Scientist: The target is the molybdopterin synthase sulfur carrier subunit from Euwallacea, perhaps only one domain of it. The binder is a 93-residue minibinder.
Target sequence: MVVKVKLLLFARARELAGKSVDTLILPDALSCHNLLEIIVKQYSLQQIKSNILISVNQDLCHIEDHLSLSEGDEVAIIPPLSGG
Starting binder sequence: SEREYLRAFVRNVLRMLRHNPDFFTDEDIRQILELLVAQARGKAELRLALRFMIEIAREEFGIDFGDIDVDELDEDEMIRSMERALRRAVRSQ

This is the structural model for those sequences.
Amino acid sequence: MVVKVKLLLFARARELAGKSVDTLILPDALSCHNLLEIIVKQYSLQQIKSNILISVNQDLCHIEDHLSLSEGDEVAIIPPLSGG
Amino acid sequence: SEREYLRAFVRNVLRMLRHNPDFFTDEDIRQILELLVAQARGKAELRLALRFMIEIAREEFGIDFGDIDVDELDEDEMIRSMERALRRAVRSQ
Repeated sequence: MVVKVKLLLFARARELAGKSVDTLILPDALSCHNLLEIIVKQYSLQQIKSNILISVNQDLCHIEDHLSLSEGDEVAIIPPLSGG
Repeated sequence: SEREYLRAFVRNVLRMLRHNPDFFTDEDIRQILELLVAQARGKAELRLALRFMIEIAREEFGIDFGDIDVDELDEDEMIRSMERALRRAVRSQ
């Protein structure tokens, strides 16, 4: 099953993707690792992939976490902190 | 809108710090402050970001900064207030 989520791209992620907000169709159950891979590929974020922080409904997503997403959930991409 | 985008940015930052107090170093907090200041493209947006920080910290975390009149603060005072808010978010579990 898939759900539609709101995606927010902050700072460098906004610059690389060329947009600040989007709607993304995702599986309703996936790992944080898989979520990262999908977003990096779709928004061409390979340059910052290793240092991206992801939040789901404003909670930090740790790489081992398994997510249960609902329609309208918010995913935020927070780029690397040091020096841009 | 840009207002809504800024609010979302501030909320995400505060909640990440609040819910993950041991994940972020002092250097990380300083870098977050610099990112927030850079995202605010002027005094008016900086003031709006601080207003959102105070509002969110109060409503979601119960953190009270007293009676701060954001409109009366200069830029340096606003940045110091923002830093104080970030550090209280990470320290008050």
How does this starting design sit?

Colleague: Nothing here has been measured at the bench: the structures and every verdict on them are computed. In the model, the binder's helix 1 does most of the work. Glu2 forms a salt bridge with target Arg14, Tyr5 and Phe9 cover target Phe10, Asn12 hydrogen-bonds to target Ser55, and Met16 rests against target Leu60 and Ile78. In the loop that follows, Asn20 and Phe23 meet target Leu60 and His62. Helix 2 lies along the target's C-terminal tail around Leu81.

Scientist: Take Ala8 to Gln with Arg15 to Thr, both on helix 1. What do they replace?

Colleague: Ala8 grazes target Leu8 and Phe10, while Arg15 lies over target Gln58. With both mutations, the modelled interface deteriorates sharply, and the parent stays. No placement is reliable enough to read new contacts from. Perhaps the bulkier Gln crowds a tight spot, or the short Thr gives up Arg15's reach; the pair can't be separated.

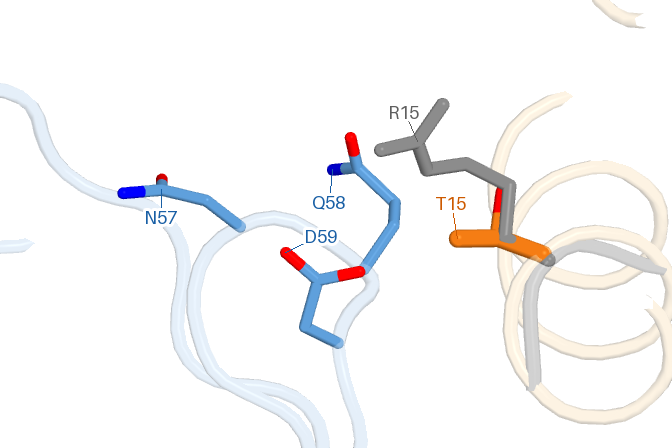
Arg15 to Thr laid onto the parent's pose, with the old side chain gray, the new one orange, and target Asn57, Gln58 and Asp59 blue. In every panel, a dashed line is a polar contact in that particular model; the text follows the consensus of the predictions, so the two can differ.

Scientist: And Asn12 to His with Arg15 to Met, a helix turn apart?

Colleague: Asn12 touches target Phe10 and hydrogen-bonds to target Ser55; Arg15 covers target Gln58. The modelled interface deteriorates, though less drastically than in the previous design, so the parent is kept. The new contacts can't be trusted. Met is greasy where Arg faced a polar Gln, which may be part of the cost.

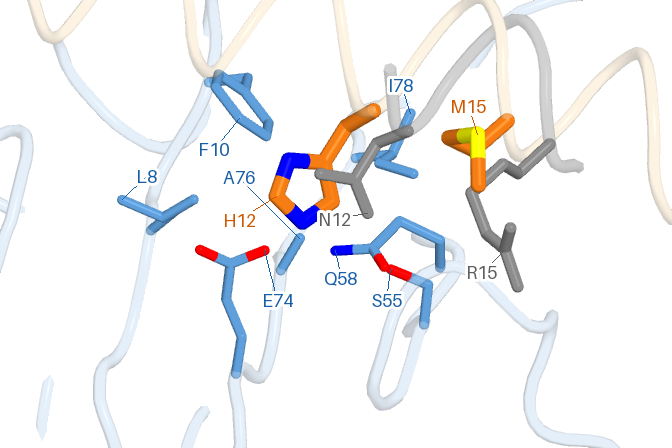
Asn12 to His and Arg15 to Met, shown with target Leu8, Phe10, Ser55, Gln58, Glu74, Ala76 and Ile78.

Scientist: Next, Asn20 to Val in the loop after helix 1, and Leu35 to Met on helix 2.

Colleague: Asn20 packs against target Leu60 and hydrogen-bonds to target His62. Leu35 sits on target Ala11. Here the modelled interface is much worse, and the parent doesn't change. The model settles on no dependable pose. Val can't make a side-chain hydrogen bond to His62, a likely loss, but Leu35 to Met may contribute too.

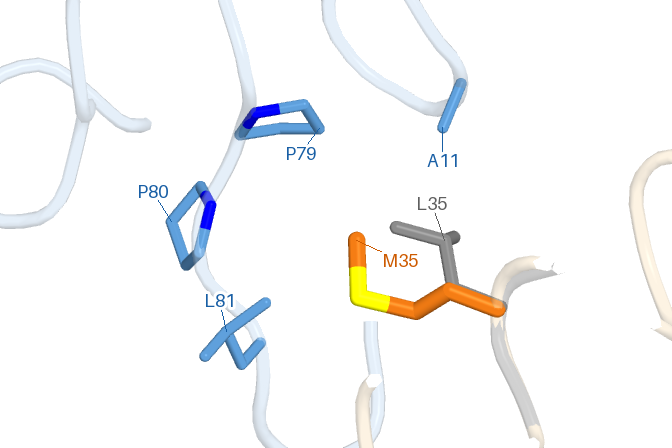
Leu35 to Met laid onto the parent's pose, with target Ala11, Pro79, Pro80 and Leu81.

Scientist: What about two swaps among greasy residues on helix 1, Phe9 to Leu and Met16 to Leu?

Colleague: Phe9 lies on target Phe10, and Met16 fills in against target Leu60 and Ile78. Despite the conservative look, the modelled interface deteriorates badly and the parent stands. There is no firm pose to inspect. Leu lacks the aromatic ring that Phe9 offers Phe10, which may matter, though Met16 to Leu could equally be to blame.

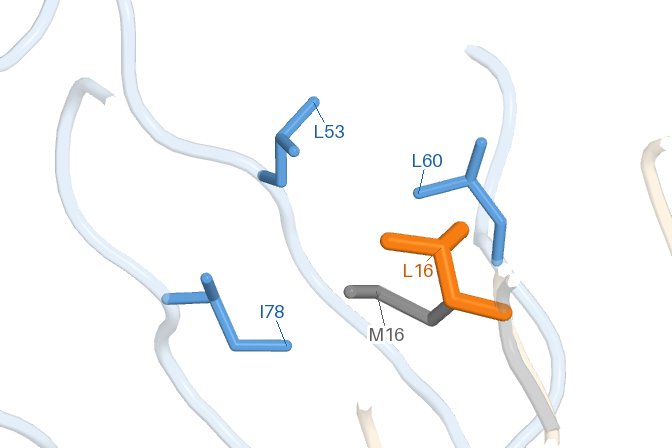
Met16 to Leu laid onto the parent's pose, with target Leu53, Leu60 and Ile78.

Scientist: Now a single mutation: His19 to Arg, near the end of helix 1.

Colleague: His19 hydrogen-bonds to target Asp59. With Arg there, the modelled interface improves, and this design becomes the new parent. Arg19 packs on Asp59 and forms a salt bridge with it, so matching a positive charge to an acidic residue is the likely gain. Asn12 also comes to rest on target Gln58, while Leu35 loses its packing on target Ala11.

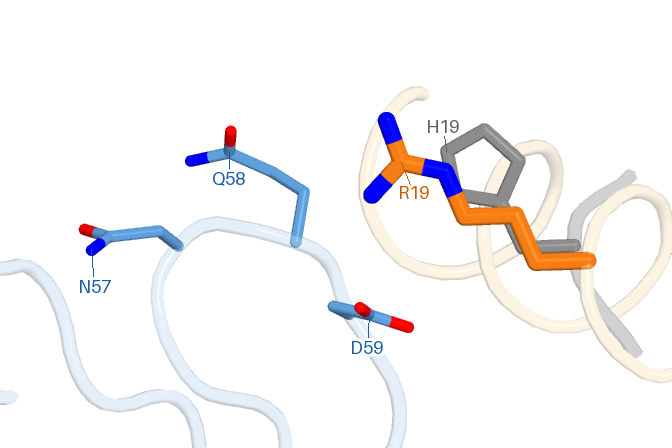
His19 to Arg, shown with target Asn57, Gln58 and Asp59.

Scientist: On that parent, Asn20 to Arg in the loop and Gln31 to Met on helix 2?

Colleague: Asn20 still touches target Leu60 and hydrogen-bonds to target His62. Gln31 packs on target Leu81 and Ser82, and its side chain hydrogen-bonds to the backbone of Ser82. The modelled interface takes a large step backwards, so the parent remains. Contacts are too uncertain to describe. Met can't replace Gln31's side-chain hydrogen bond, one possible reason, and a long charged Arg may suit the loop poorly.

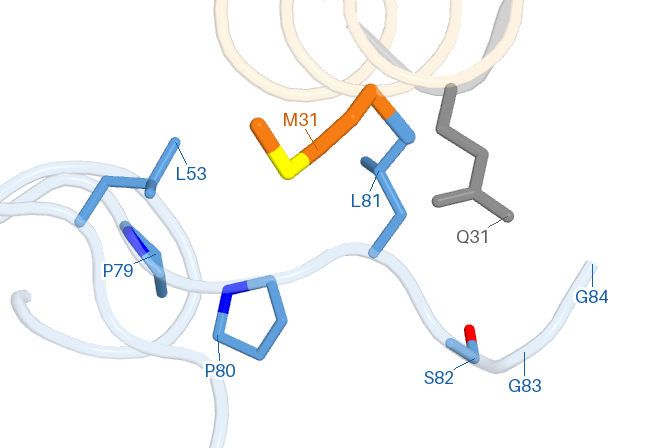
Gln31 to Met, shown with target Leu53, Pro79, Pro80, Leu81, Ser82, Gly83 and Gly84.

Scientist: Asn12 to Ser on helix 1, with Phe23 to Met in the loop?

Colleague: Asn12 hydrogen-bonds to target Ser55 and packs on target Gln58; Phe23 covers target Leu60 and His62. Together the mutations leave the modelled interface far worse, and the parent is retained. No believable pose emerges. Ser is smaller than Asn and Met lacks Phe's ring, so either could have cost contact.

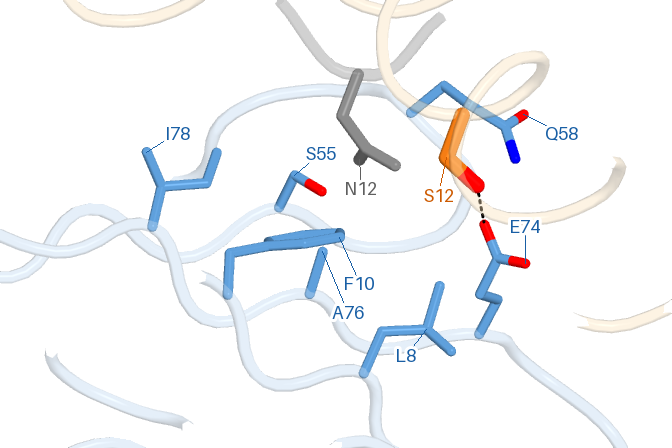
Asn12 to Ser, shown with target Leu8, Phe10, Ser55, Gln58, Glu74, Ala76 and Ile78.

Scientist: Then Phe9 to Met and Asn20 to Ile?

Colleague: Those two residues hold target Phe10 on one side, and target Leu60 and His62 on the other. Again a steep decline in the modelled interface; the parent is unchanged. The binder's placement is unclear. Ile, like Val before it, has no polar group for His62, and Met is not aromatic, but the design doesn't say which counts more.

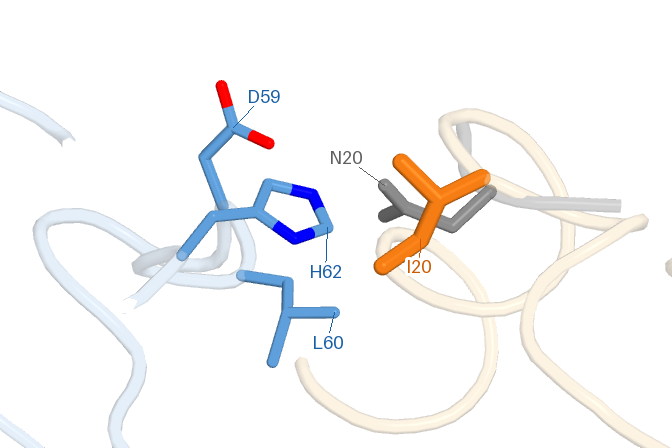
Asn20 to Ile laid onto the parent's pose, with target Asp59, Leu60 and His62.

Scientist: Ala8 to Pro with Asn12 to Val, both inside helix 1?

Colleague: Ala8 makes only light contact with target Leu8 and Phe10, and Asn12 has its hydrogen bond to target Ser55 and its packing on Gln58. The modelled interface deteriorates greatly, and the parent holds. No pose is secure. Pro tends to disrupt a helix, and Val can't hydrogen-bond through its side chain; both are plausible causes.

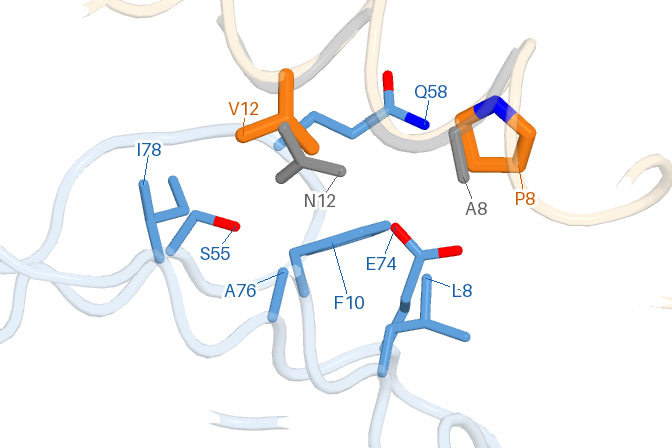
Ala8 to Pro and Asn12 to Val, shown with target Leu8, Phe10, Ser55, Gln58, Glu74, Ala76 and Ile78.

Scientist: Tyr5 to Arg near the start of helix 1, again with Asn12 to Ser?

Colleague: Tyr5 packs on target Leu9, Phe10, Arg14 and Ser20, and its side chain hydrogen-bonds to the backbone of Leu9. Asn12 is as before. This too is a heavy loss for the modelled interface, and the parent stays put. Nothing definite can be said of the new contacts. Arg beside target Arg14 would set like charges together, a probable handicap, though Asn12 to Ser clouds the verdict.

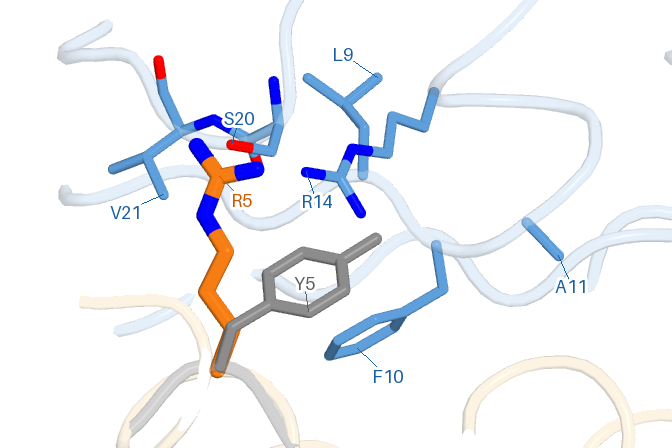
Tyr5 to Arg laid onto the parent's pose, with target Leu9, Phe10, Ala11, Arg14, Ser20 and Val21.

Scientist: Try Tyr5 to His instead, with Leu35 to Ala on helix 2.

Colleague: Tyr5 has the contacts just described, and Leu35 only brushes target Pro79 and Leu81. The modelled interface improves, giving us a new parent. His5 hydrogen-bonds to the backbone of target Leu9 and Ser20 and packs on Phe10 and Ser20. Ala35 touches target Ala11 and Pro79 lightly. Phe9 now reaches Ala11, and Arg15 hydrogen-bonds to Gln58. His is smaller yet still aromatic and polar, which may suit this spot, but the credit is shared.

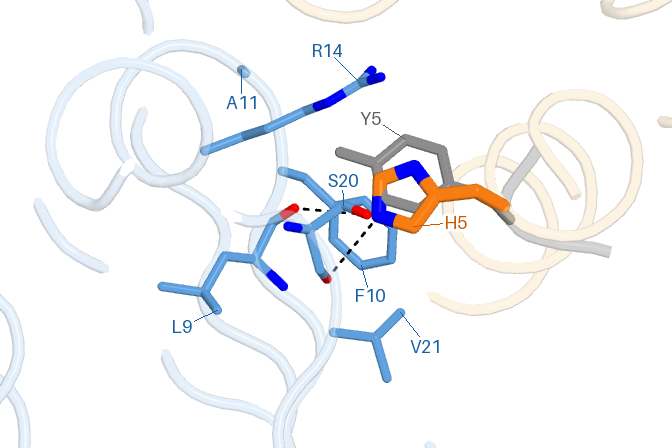
Tyr5 to His, shown with target Leu9, Phe10, Ala11, Arg14, Ser20 and Val21.

Scientist: From there, His5 to Glu and Arg19 to Thr?

Colleague: His5 has those backbone hydrogen bonds, and Arg19's side chain now hydrogen-bonds to the backbone of target Gln58. The modelled interface deteriorates severely, so the parent carries on. Glu5 keeps a hydrogen bond to Ser20 and packs on Val21, but loses Leu9 and Phe10. Thr19 has no steady contact, probably because it is too short. Asn12 and Arg15 also lose hydrogen bonds, to target Glu74 and Gln58, and binder Arg41 comes near target Arg14, like charge to like.

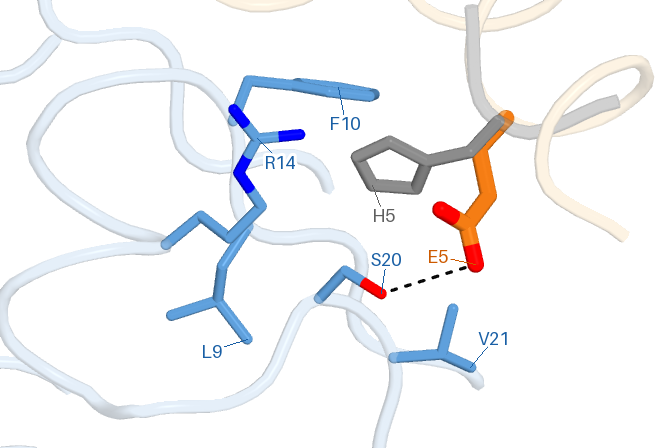
His5 to Glu, shown with target Leu9, Phe10, Arg14, Ser20 and Val21.

Scientist: Gln39 to Lys alone, on helix 2?

Colleague: Gln39's side chain hydrogen-bonds to the backbone of target Ala11. This one change makes the modelled interface far worse; the parent is kept. With no sound pose, the cause stays open, though Lys brings a positive charge to a spot served by a neutral side chain.

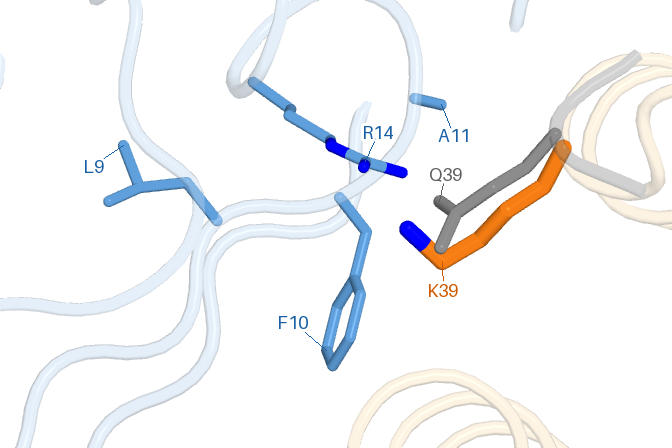
Gln39 to Lys laid onto the parent's pose, with target Leu9, Phe10, Ala11 and Arg14.

Scientist: Also on helix 2, Ile32 to Leu and Ala38 to Gln. Do those residues touch anything?

Colleague: Neither has a steady contact with the target. Even so, the modelled interface improves, and the pair goes into the new parent. Leu32 lightly touches target Leu53 and Ile78, Gln38 grazes Leu81, and Asn12 now packs on Ile78. Such small contacts hardly explain the gain.

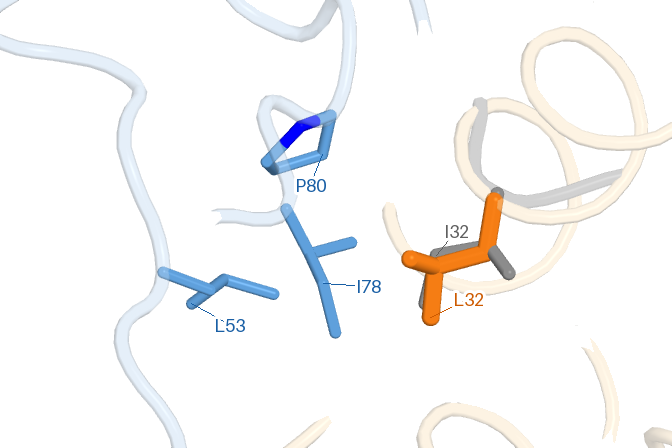
Ile32 to Leu, shown with target Leu53, Ile78 and Pro80.

Scientist: Gln31 to Gly on helix 2, with Ala57 to Ser on helix 3?

Colleague: Gln31 packs on target Pro80, Leu81 and Ser82 and hydrogen-bonds to the backbone of Ser82; Ala57 touches nothing on the target. The modelled interface improves, and this is the parent from here on. Gly31 makes a backbone-to-backbone hydrogen bond with Leu81, Leu32 now packs on Pro80, and Ser57 remains out of contact. Losing a bulky side chain may let the tail sit closer, but that is a guess.

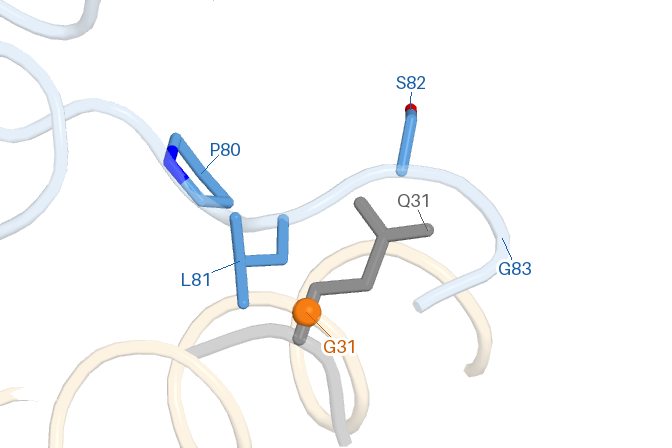
Gln31 to Gly, shown with target Pro80, Leu81, Ser82 and Gly83.

Scientist: Back on helix 1, Asn12 to Ser with Arg15 to His?

Colleague: Asn12 now hydrogen-bonds to target Ser55 and Glu74 and packs on Gln58 and Ile78. Arg15 packs on and hydrogen-bonds to Gln58. The modelled interface is much poorer for the swap, and the parent survives. Ser12 only skims its neighbours, and His15 packs on Gln58 without the hydrogen bond, although binder Arg11 gains one there. Smaller side chains probably reach less well.

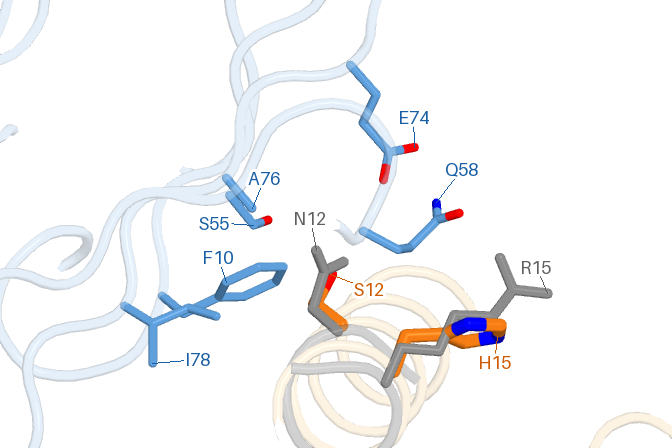
Asn12 to Ser and Arg15 to His, shown with target Phe10, Ser55, Gln58, Glu74, Ala76 and Ile78.

Scientist: Phe9 to Leu with Asn20 to His?

Colleague: Phe9 packs on target Phe10, Ala11 and Ile78, and Asn20 keeps Leu60 and its hydrogen bond to His62. The modelled interface deteriorates markedly, leaving the parent in place. Leu9 loses Ala11, and His20 hydrogen-bonds to Asp59 instead of His62. Asn12 also drops its bond to Glu74, and Leu32 its packing on Pro80. Leu's smaller, non-aromatic side chain may be part of it.

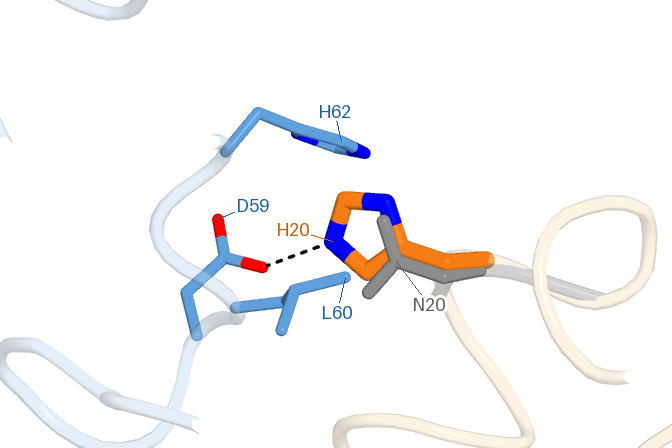
Asn20 to His, shown with target Asp59, Leu60 and His62.

Scientist: So which design is the overall best?

Colleague: The one with Gln31 to Gly and Ala57 to Ser, which also carries the earlier gains. Its modelled interface is far better than the starting design's.
Final binder sequence: SEREHLRAFVRNVLRMLRRNPDFFTDEDIRGLLEALVQQARGKAELRLALRFMIEISREEFGIDFGDIDVDELDEDEMIRSMERALRRAVRSQ

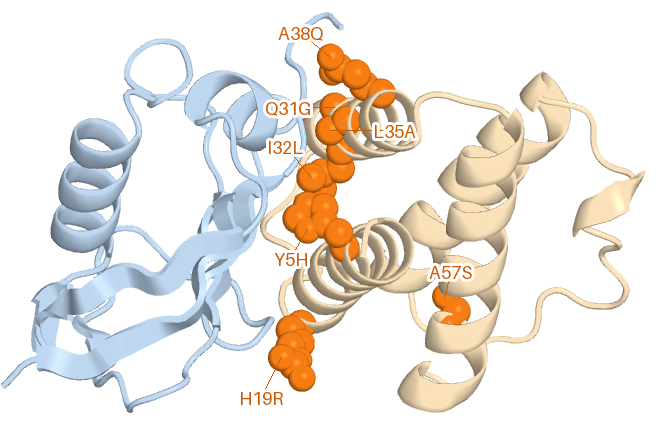
The whole final complex, with the target pale blue, the binder pale orange, and the side chains that differ from the start as orange spheres.

Scientist: What does this target want from a binder?

Colleague: The predictions favor a helix 1 that is aromatic at Phe9, against target Phe10, and polar at Asn12, near Ser55 and Glu74. Every replacement tried at either position loses, though always alongside another mutation. Arg15 over Gln58 follows the same pattern, as does Asn20, whose hydrogen bond to His62 no substitute is seen to keep. Phe23 and Met16, around Leu60, also look worth keeping, on thinner evidence.

Two lessons come from single mutations: Arg at 19 beats His, beside acidic Asp59, and Gln39 should not become Lys. At position 5, an aromatic side chain that can hydrogen-bond does well, while Arg and Glu appear in losing pairs. Near target Arg14, an acidic residue such as Glu2 fits and extra positive charge looks risky.

Along the tail at Pro80 and Leu81, helix 2 seems to want modest side chains: Gly31, Leu32 and Ala35 all arrive in winning pairs, whereas Met at 31 or 35 appears in losing ones. What to avoid, then, is trading helix 1's polar contacts for grease, its aromatic ring for a plain chain, or adding bulk against the tail.